A phenylalanine sits on a helix of the target, with a glutamate next to it and a leucine one turn along. The target is a putative NAD-binding phosphogluconate dehydrogenase-like protein from Alphaproteobacteria, and the design is a 77-residue minibinder. Every structure and every shift in binding described here comes from computation, with no measurement to confirm it.

Target sequence: MSVKTILFLGFGEVGQALAAALQVRADLTLKTFDLNLADASSAVARAAARLEIVRCRTAVEAAHGADLIISAVTAAQTISAAQSLTGGLKRGAIYLDLNSAAPGTKFEAALAIEGTGGRFIEASVMSPIYPQTIAAPILLSGRHARDVLPVLQGLGFTGAKFCSDSWGRASATKLCRSVMIKGLEALITESLLAARFHGVEDEVLASLNNLFPHPDWPGYARYMISRTLEHGTRRAEEMFEAVKTVEQAGLSALMARATAHRQAEMPAFASALREADLIRMLDAIRAQLTQEEAAQ

Starting binder: RADRRLRRQLRSLLRLFITLFKRKLREMIEDFKRTGNPESFVRFFRAFIIIFAVFFFNARAIIREHRERARRRRRDR

Folding the sequences together gives this model.
């Protein structure tokens, strides 16, 4: 199957990055549909104009003639985005779902697309989309993942890899990994803010080397806290999808839920990002916490 | 046996299948009540066939992957 027409369903950061990477291909027609396109002053509308991407007004217009759909909306919109195209999607169209949604949500989106004769590909982007954009590591799963992989690689998805024939596996892989990665960020944040109050942060950091050797624990800790300060809102949204994933396995999602709440709180202290070293960053956060308590 | 993990995965998939089946059935009933159109039943039957096919394919894939993992573990011992 030859891909000539690509729809970007959702035109946020991921959709824009991929469109920019693909627009250099003269053999492709690129179009987008995003609810914010109706507002000409929106960042989405400005990006679509800057990239000279065809802006669709309706789901029917968007679905018409599309060979590949790249869905990059939110976890909450994953199912409704897939359903919006079912009335007009051509048979055999590839639906690449890049959303960070739980396995059950991906399975429901797959049913919507497969019910039209489309080919649903569960995808999990395993890194930030920048700087690699279309070359980012992506796990593919589902019934069609093996057959579609060469097609995506031919378009420039050089980081795409086969994960499983089973829908749910790519998403579970990413979200279980997120429990560790984002959980560790939340753990170090909580631990070191408390340690700083008690005056023991140096002892705590030194002690970590005994079990988890690292050449620069203060630098690594600062890096992890900085991720919560800068990206905590998105990380919290992803962690609620990780909660669903853990609970589907029959386990209370204690750590994932706590992580979601911690990550959601941290962007309020984003001014601390200007501090170059760990101790100053901790003190800047603590000063804001004390200020919030006094104002109550 | 080493098949308890497999049975749990298939049970989880079956629960998901039943949940989706119940939702589609409810949607069909509500659509028929609203419109009176017997095409609601035809659409449900088509959806059911597709849900079953997807469940079956996914279950087969899980079983195949389980057997492949077991073979790799025996070679590595």
């Amino acid at each position: 199957m030859s891909v000539k027409t690509i729809l970007f369903l959702g035109f946020g950061e991921v959709g824009q990055a991929l469109a920019a990477a693909l627009q250099v291909r003269a053999d492709l027609t690129l179009k987008t549909f995003d609810l914010n396109l109706a507002d000409a002053s929106s960042a989405v509308a400005r990006a679509a104009a800057r990239l000279e991407i065809v802006r669709c007004r309706t789901a029917v217009e968007a679905a018409h003639g599309a060979d590949l759909i790249i869905s990059a909306v939110t976890a909450a919109q994953t199912i409704s985005a897939a359903q919006s195209l079912t009335g007009g999607l051509k048979r055999g169209a590839i639906y690449l779902d890049l959303n960070s949604a739980a396995p059950g949500t991906k399975f429901e989106a797959a049913l919507a697309i497969e019910g039209t004769g489309g080919r649903f590909i569960e995808a999990s982007v395993m890194s930030p989309i920048y700087p690699q954009t279309i070359a980012a590591p992506i796990l593919l799963s589902g019934r069609h993942a093996r057959d579609v992989l060469p097609v995506l690689q031919g378009l420039g998805f050089t980081g795409a890899k086969f994960c499983s024939d089973s829908w749910g596996r790519a998403s579970a892989t990413k979200l279980c990994r997120s429990v560790m990665i984002k959980g560790l960020e939340a753990l170090i944040t909580e631990s070191l803010l408390a340690a700083r109050f008690h005056g023991v942060e140096d002892e705590v950091l030194a002690s970590l080397n005994n079990l988890f050797p690292h050449p620069d624990w203060p630098g690594y800790a600062r890096y992890m806290i900085s991720r919560t300060l800068e990206h905590g809102t998105r990380r919290a949204e992803e962690m609620f999808e990780a909660v669903k994933t853990v609970e589907q396995a029959g386990l209370s999602a204690l750590m994932a839920r706590a992580t979601a709440h911690r990550q959601a709180e941290m962007p309020a202290f984003a001014s601390a990002l200007r501090e170059a070293d760990l101790i100053r960053m901790l003190d800047a956060i603590r000063a804001q916490l004390t200020q919030e308590e006094a104002a109550q | 046996r080493a098949d308890r993990r497999l049975r749990r995965q298939l049970r989880s998939l079956l629960r998901l299948f039943i949940t989706l089946f119940k939702r589609k059935l409810r949607e069909m009933i509500e659509d028929f009540k609203r419109t009176g159109n017997p095409e609601s039943f035809v659409r449900f039957f088509r959806a059911f066939i597709i849900i079953f096919a997807v469940f079956f394919f996914n279950a087969r894939a899980i079983i195949r992957e389980h057997r492949e993992r077991a073979r790799r573990r025996r070679r590595d011992r």

Each variant is compared with the parent sequence, the best design up to that point. Changes always refer to the binder.

The first variant is L20F/R23M, on helix 1. The starting design has no reliable placement on the target, so neither old residue has known contacts. The variant comes out behind in the prediction. It also lacks a dependable pose, leaving no structural explanation.

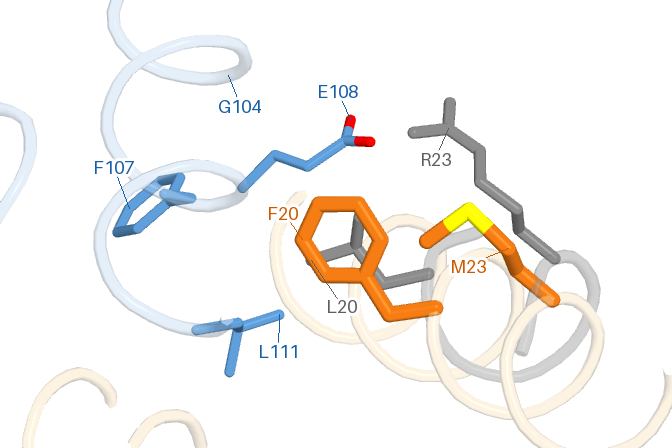
L20F/R23M near target Phe107, Glu108 and Leu111, with old side chains gray, new ones orange and target residues blue. Throughout, dashed lines are the polar contacts of just the one model drawn; the text goes by what most predictions agree on, which may be fewer bonds.

N58S/A61D shortens one side chain on helix 2 and adds an acid, again at positions with no established partners. The prediction puts it behind. The binder remains unplaced, and the cause is unclear.

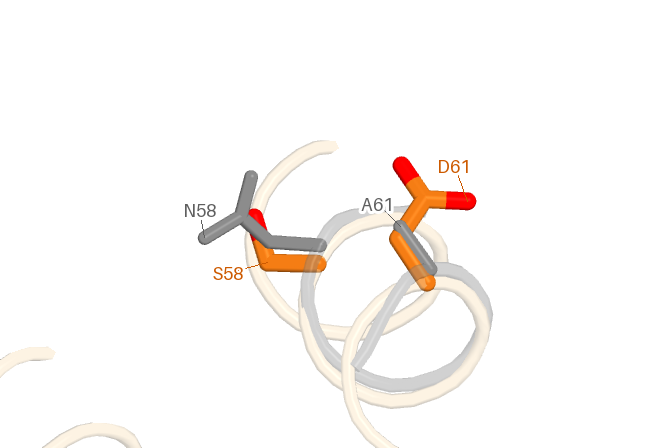
N58S/A61D, with the old binder overlaid on the new pose and no target residue near enough to draw.

V54M/F57V lengthens one unplaced hydrophobic residue on helix 2 and shrinks another. It comes out roughly level in the prediction, with the pose still uncertain.

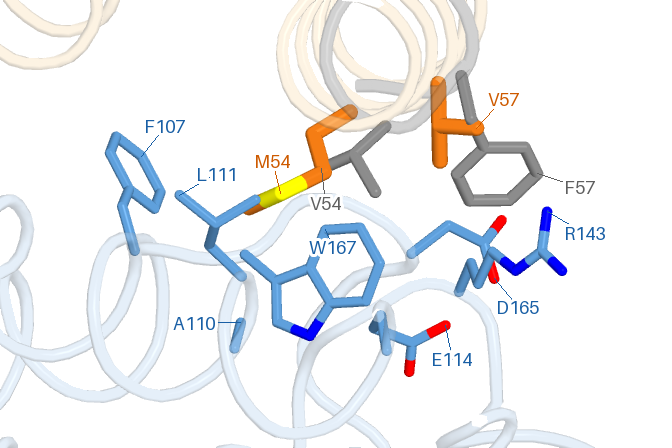
V54M/F57V with target Phe107, Leu111, Arg143 and Trp167.

L16I/V54M changes one residue on each helix, neither with known contacts. This variant comes out far ahead in the prediction and becomes the parent sequence. The binder now settles on the target: Ile16 lies against target Phe107 and Gln248, and Met54 against Phe107, Leu111 and Trp167. Hydrophobic side chains from both helices meeting at one aromatic ring plausibly anchor the pose. Met54 did not achieve this alongside F57V, but neither change is tested alone.

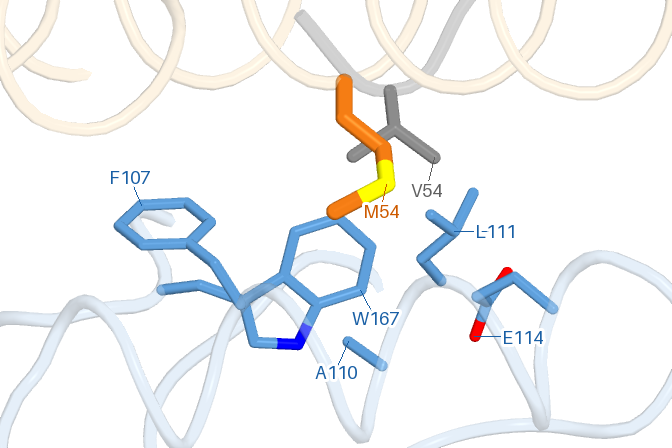
V54M among target Phe107, Ala110, Leu111, Glu114 and Trp167.

L13Y/A61N replaces a helix 1 leucine that touches target Phe107 and a helix 2 alanine that rests on the loop residues Asp165 and Ser166. It falls far behind in the prediction, and the defined pose is lost. Both replacements are larger and more polar, so either might crowd a close fit.

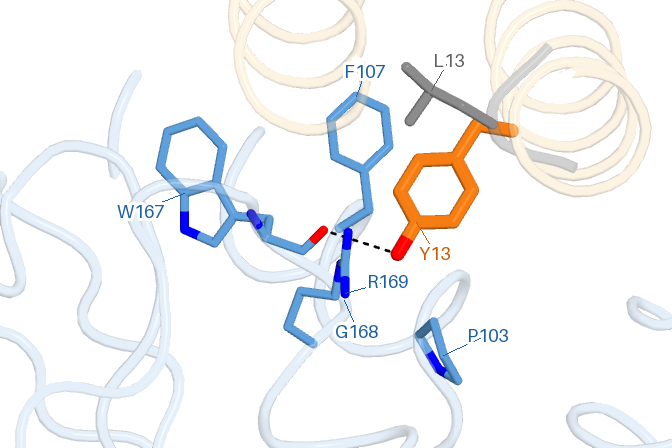
L13Y near target Pro103, Phe107, Trp167 and Arg169.

In F17I/N58M, the old Phe17 contacts target Phe107, while Asn58 touches Phe107, Ser166 and Trp167 and hydrogen-bonds to Ser166 and the Trp167 backbone. The prediction places the variant far behind, with no reliable pose. Methionine cannot replace the amide's hydrogen bonds, a likely cost, although losing the ring at 17 may matter too.

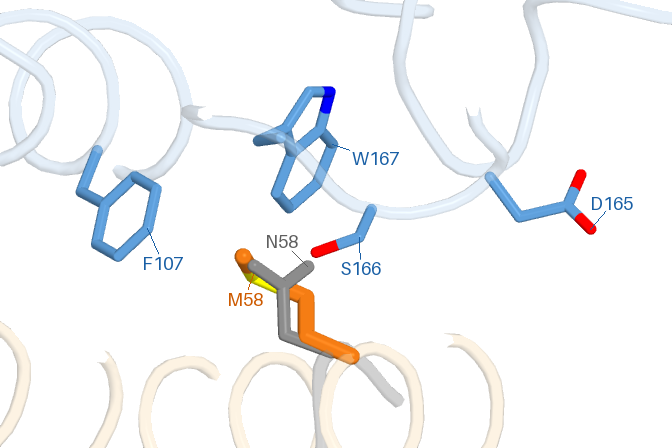
N58M beside target Phe107, Asp165, Ser166 and Trp167.

M54I/F57H alters the methionine on target Phe107, Leu111 and Trp167 and the phenylalanine on Arg143 and Asp165. The result is about even in the prediction, and the parent sequence stays. Ile54 keeps the methionine's partners and also touches Ala110. His57 meets Arg143 and Trp167 and hydrogen-bonds to the Asp165 backbone. Keeping a hydrophobe at 54 and a flat ring at 57 seems to preserve the fit.

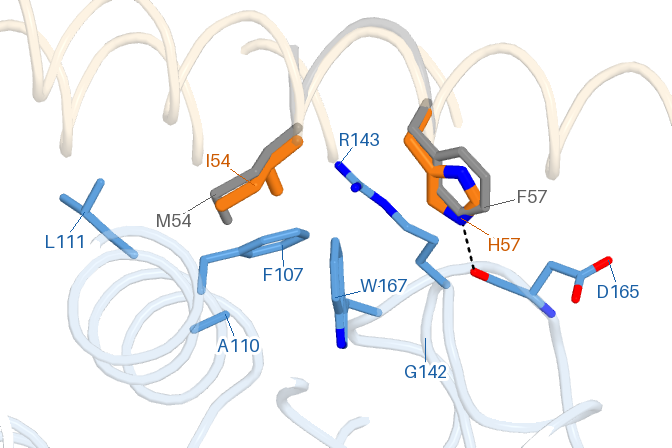
M54I/F57H with target Phe107, Leu111, Arg143, Asp165 and Trp167.

F57I changes only the ring lying on target Arg143 and Asp165. It comes out behind in the prediction. Ile57 still reaches Arg143 but loses Asp165, which suggests that a short, branched side chain covers these loops less well than a ring.

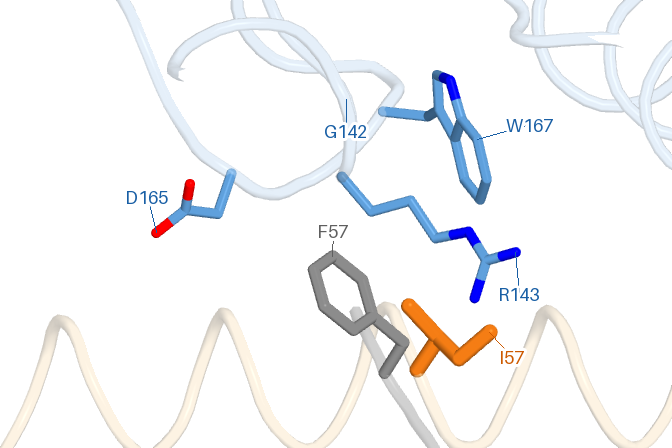
F57I near target Arg143, Asp165 and Trp167.

R23K/I50V makes conservative swaps at an arginine salt-bridged to target Glu108 and an isoleucine touching Leu111. The prediction puts this variant ahead, and both changes enter the parent sequence. Lys23 keeps the salt bridge, while Val50 touches Glu114 and Gly115 as well as Leu111. The smaller valine may let helix 2 sit closer, though its effect cannot be separated from the lysine's.

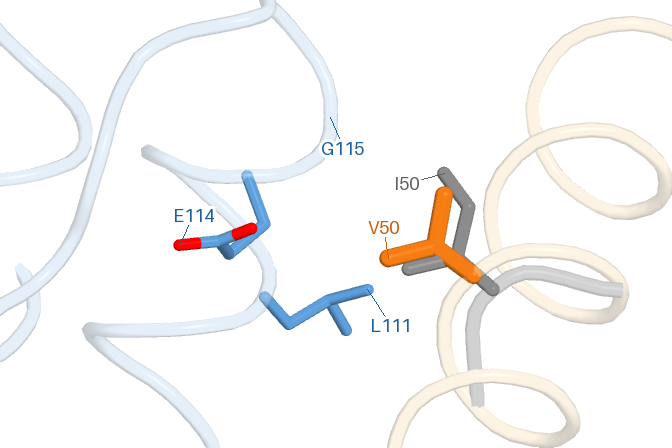
I50V against target Leu111, Glu114 and Gly115.

L13F/K23L replaces the leucine on target Phe107 and the lysine paired with Glu108. It ends up behind in the prediction. Phe13 still touches Phe107, but Leu23 only grazes Glu108 and cannot form a salt bridge. Binder Phe17 and Asn58 also lose Phe107, while Met54 gains Glu114. The missing charge, or rearrangement around the larger ring, could account for the decline.

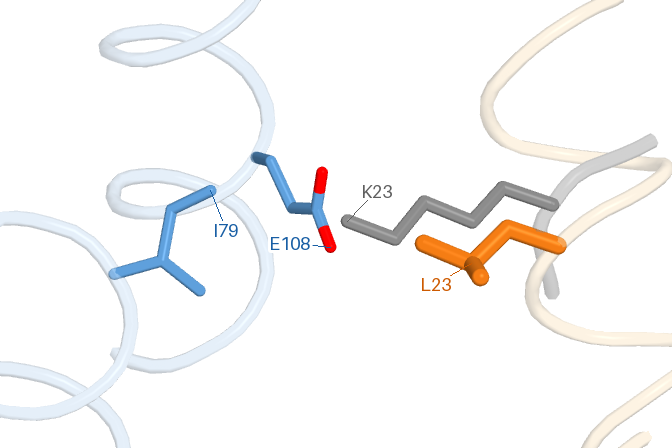
K23L with target Ile79 and Glu108.

L20Y/M54V changes two central residues: Leu20 spans target Phe107, Glu108 and Leu111, and Met54 spans Phe107, Ala110, Leu111 and Trp167. The variant comes out far behind in the prediction. Tyr20 lies on Leu111 and Ala112, and Val54 on Leu111, Glu114 and Trp167. Both have left Phe107, as has binder Phe17, and the Lys23 salt bridge is gone. New contacts from binder Arg8 and Ile16 apparently cannot make up for uncovering the ring.

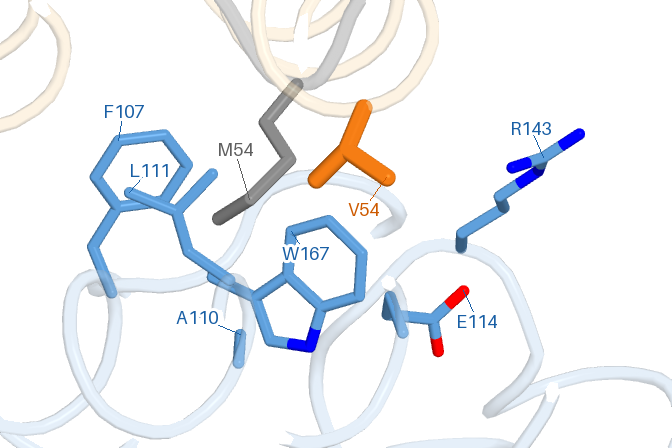
M54V among target Phe107, Leu111, Glu114 and Trp167.

L20T/A47M shrinks the same leucine and lengthens a helix 2 alanine that scarcely reaches target Leu111. In the prediction it draws roughly level, so neither change is kept. Thr20 touches only Phe107, while Met47 now rests on Leu111. Binder Ile16 gains Pro103 and Gly104, but Leu13, Phe17 and Asn58 lose Phe107. Gains and losses may cancel, with the methionine covering the leucine that position 20 has left.

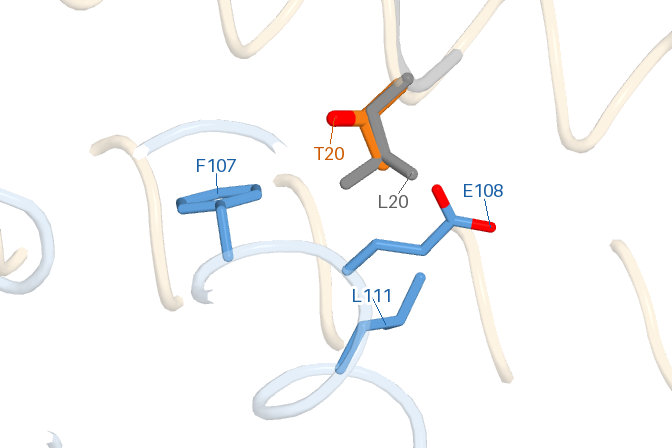
L20T beside target Phe107, Glu108 and Leu111.

S12V replaces a helix 1 serine that only brushes target Gln248. It comes out ahead in the prediction and joins the parent sequence. Val12 sits against Ala249, and binder Arg15 now leans on Gln248. A small hydrophobe suits the alanine's methyl group and may steady this end of the interface.

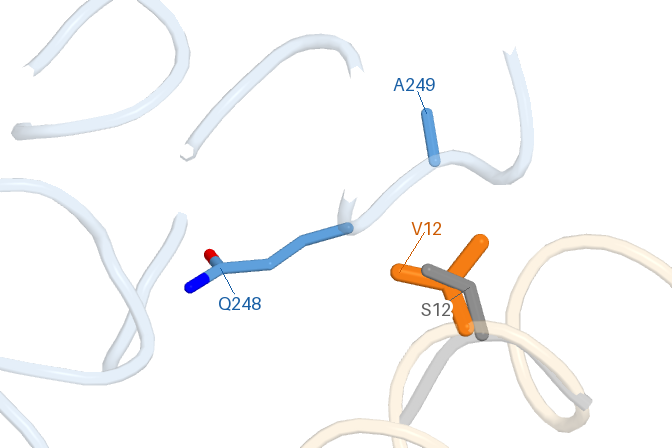
S12V next to target Gln248 and Ala249.

M54K/F57Y puts a charge in place of the methionine on the target's Phe107, Ala110, Leu111 and Trp167, and adds a hydroxyl to the ring on Arg143 and Asp165. The prediction leaves it far behind. Lys54 keeps Phe107 and Leu111 and forms a salt bridge with Glu114, but loses Ala110 and Trp167 and approaches the positive Arg143. Tyr57 keeps only Arg143, and binder Lys24 and Val50 also lose contacts. The new ion pair probably does not repay placing a charge in a hydrophobic patch, though the tyrosine may share the blame.

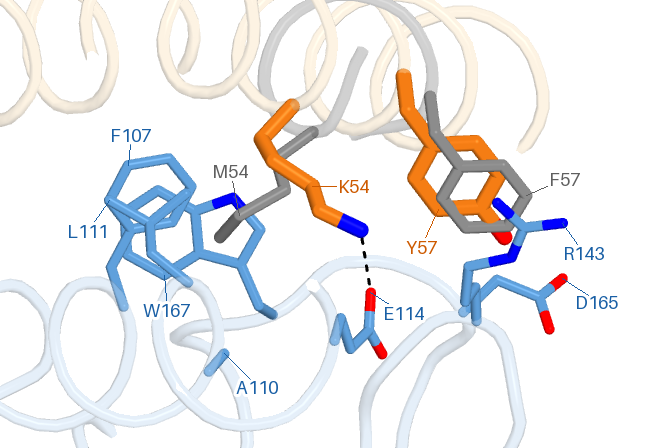
M54K/F57Y with target Phe107, Leu111, Glu114, Arg143 and Trp167.

L20N/E27P replaces the leucine across target Phe107, Glu108 and Leu111, along with a glutamate that sits close to the like-charged Glu108. This variant lands far behind in the prediction. Asn20 retains only Phe107, and Pro27 makes no lasting contact. Binder Arg15 and Ile16 lose Gln248, though Ile16 gains Gly104. Any relief from repulsion is likely outweighed by reduced hydrophobic cover or by proline disturbing helix 1.

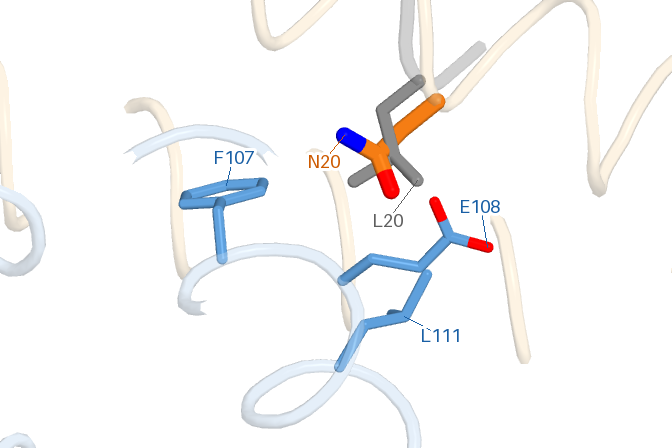
L20N near target Phe107, Glu108 and Leu111.

L20E/F57Y changes that leucine again, together with the phenylalanine on target Arg143 and Asp165. It comes out far behind in the prediction. Tyr57 keeps both partners, but Glu20 leaves Phe107 and brings its negative charge next to Glu108. Binder Arg15 and Ile16 lose Gln248, although Val12 reaches it and Gln9 gains a hydrogen bond to target Arg169. Repulsion at position 20 is a plausible cause, but the tyrosine is never tested alone.

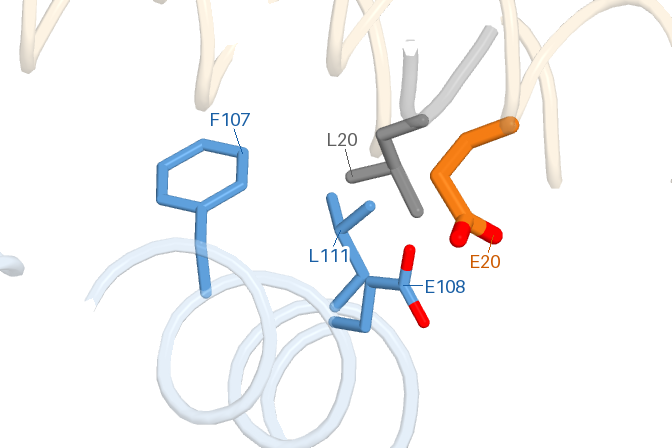
L20E with target Phe107, Glu108 and Leu111.

A47T/I51L changes two helix 2 residues facing target Leu111: the alanine hardly meets it, and the isoleucine rests on it. The prediction puts the variant ahead, and it becomes the parent sequence. Thr47 now contacts Leu111, Leu51 reaches both Leu111 and Phe107, and binder Ile16 gains Gly104. Together the changes appear to fill out the packing around the target's hydrophobic pair.

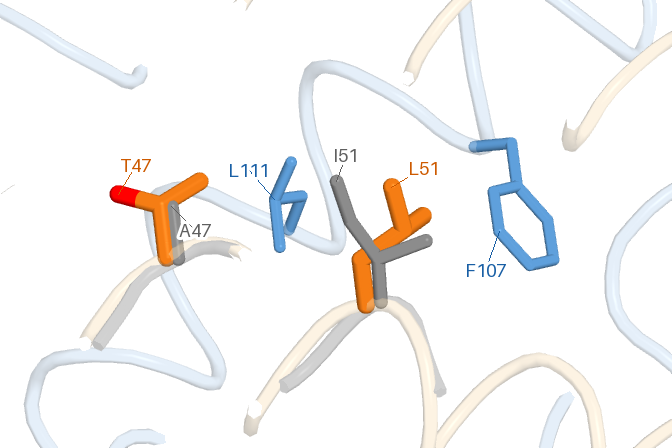
A47T/I51L against target Phe107 and Leu111.

This last variant is the best overall. It carries S12V/L16I/R23K/A47T/I50V/I51L/V54M, has a confidently modelled interface, and comes out far ahead of the start in the prediction.

Final binder: RADRRLRRQLRVLLRIFITLFKKKLREMIEDFKRTGNPESFVRFFRTFIVLFAMFFFNARAIIREHRERARRRRRDR

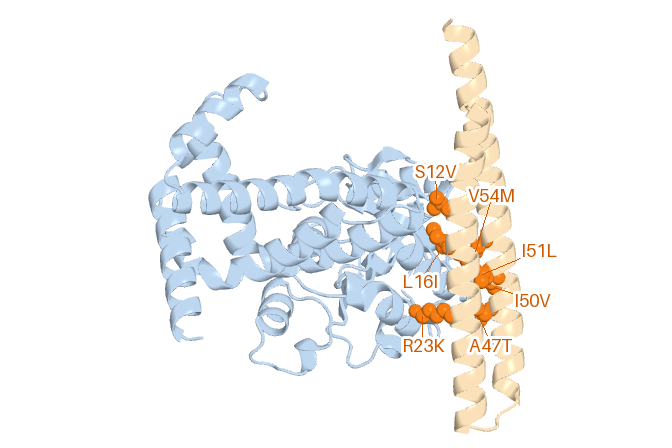
The final complex, with the target pale blue, the binder pale orange and the side chains changed from the start shown as orange spheres.

The predictions favor a binder that covers target Phe107 and Leu111 with aliphatic side chains from both helices. Leu13, Ile16 and Leu20 do this from helix 1, and Val50, Leu51 and Met54 from helix 2, with Thr47 at the margin. Position 54 also reaches target Trp167 and appears to accept isoleucine. Leucine is the best-supported choice at 20, although threonine is tolerated alongside Met47. Valine is favored over serine at 12, even though its contact with target Ala249 is not evident in the final model.

Around this core, the predictions favor polar groups matched to the target. Binder Lys23 and Lys24 pair with Glu108, and Arg15 hydrogen-bonds to the Gln248 backbone. Along the target's loops, a flat ring at binder position 57 covers Arg143, Asn58 hydrogen-bonds to the Trp167 backbone, and the small Ala61 fits against Asp165 and Ser166. Binder Arg64 and Glu65 add salt bridges to Asp165 and Arg169 respectively, though no variant tests them.

The clearest single change to avoid is isoleucine at 57. On the weaker evidence of paired changes, the predictions also disfavor charge at 20 or 54, asparagine at 20, larger aromatics at 13 or 20, tyrosine at 57, proline in helix 1, and giving up the positive charge at 23, the amide at 58 or the small side chain at 61.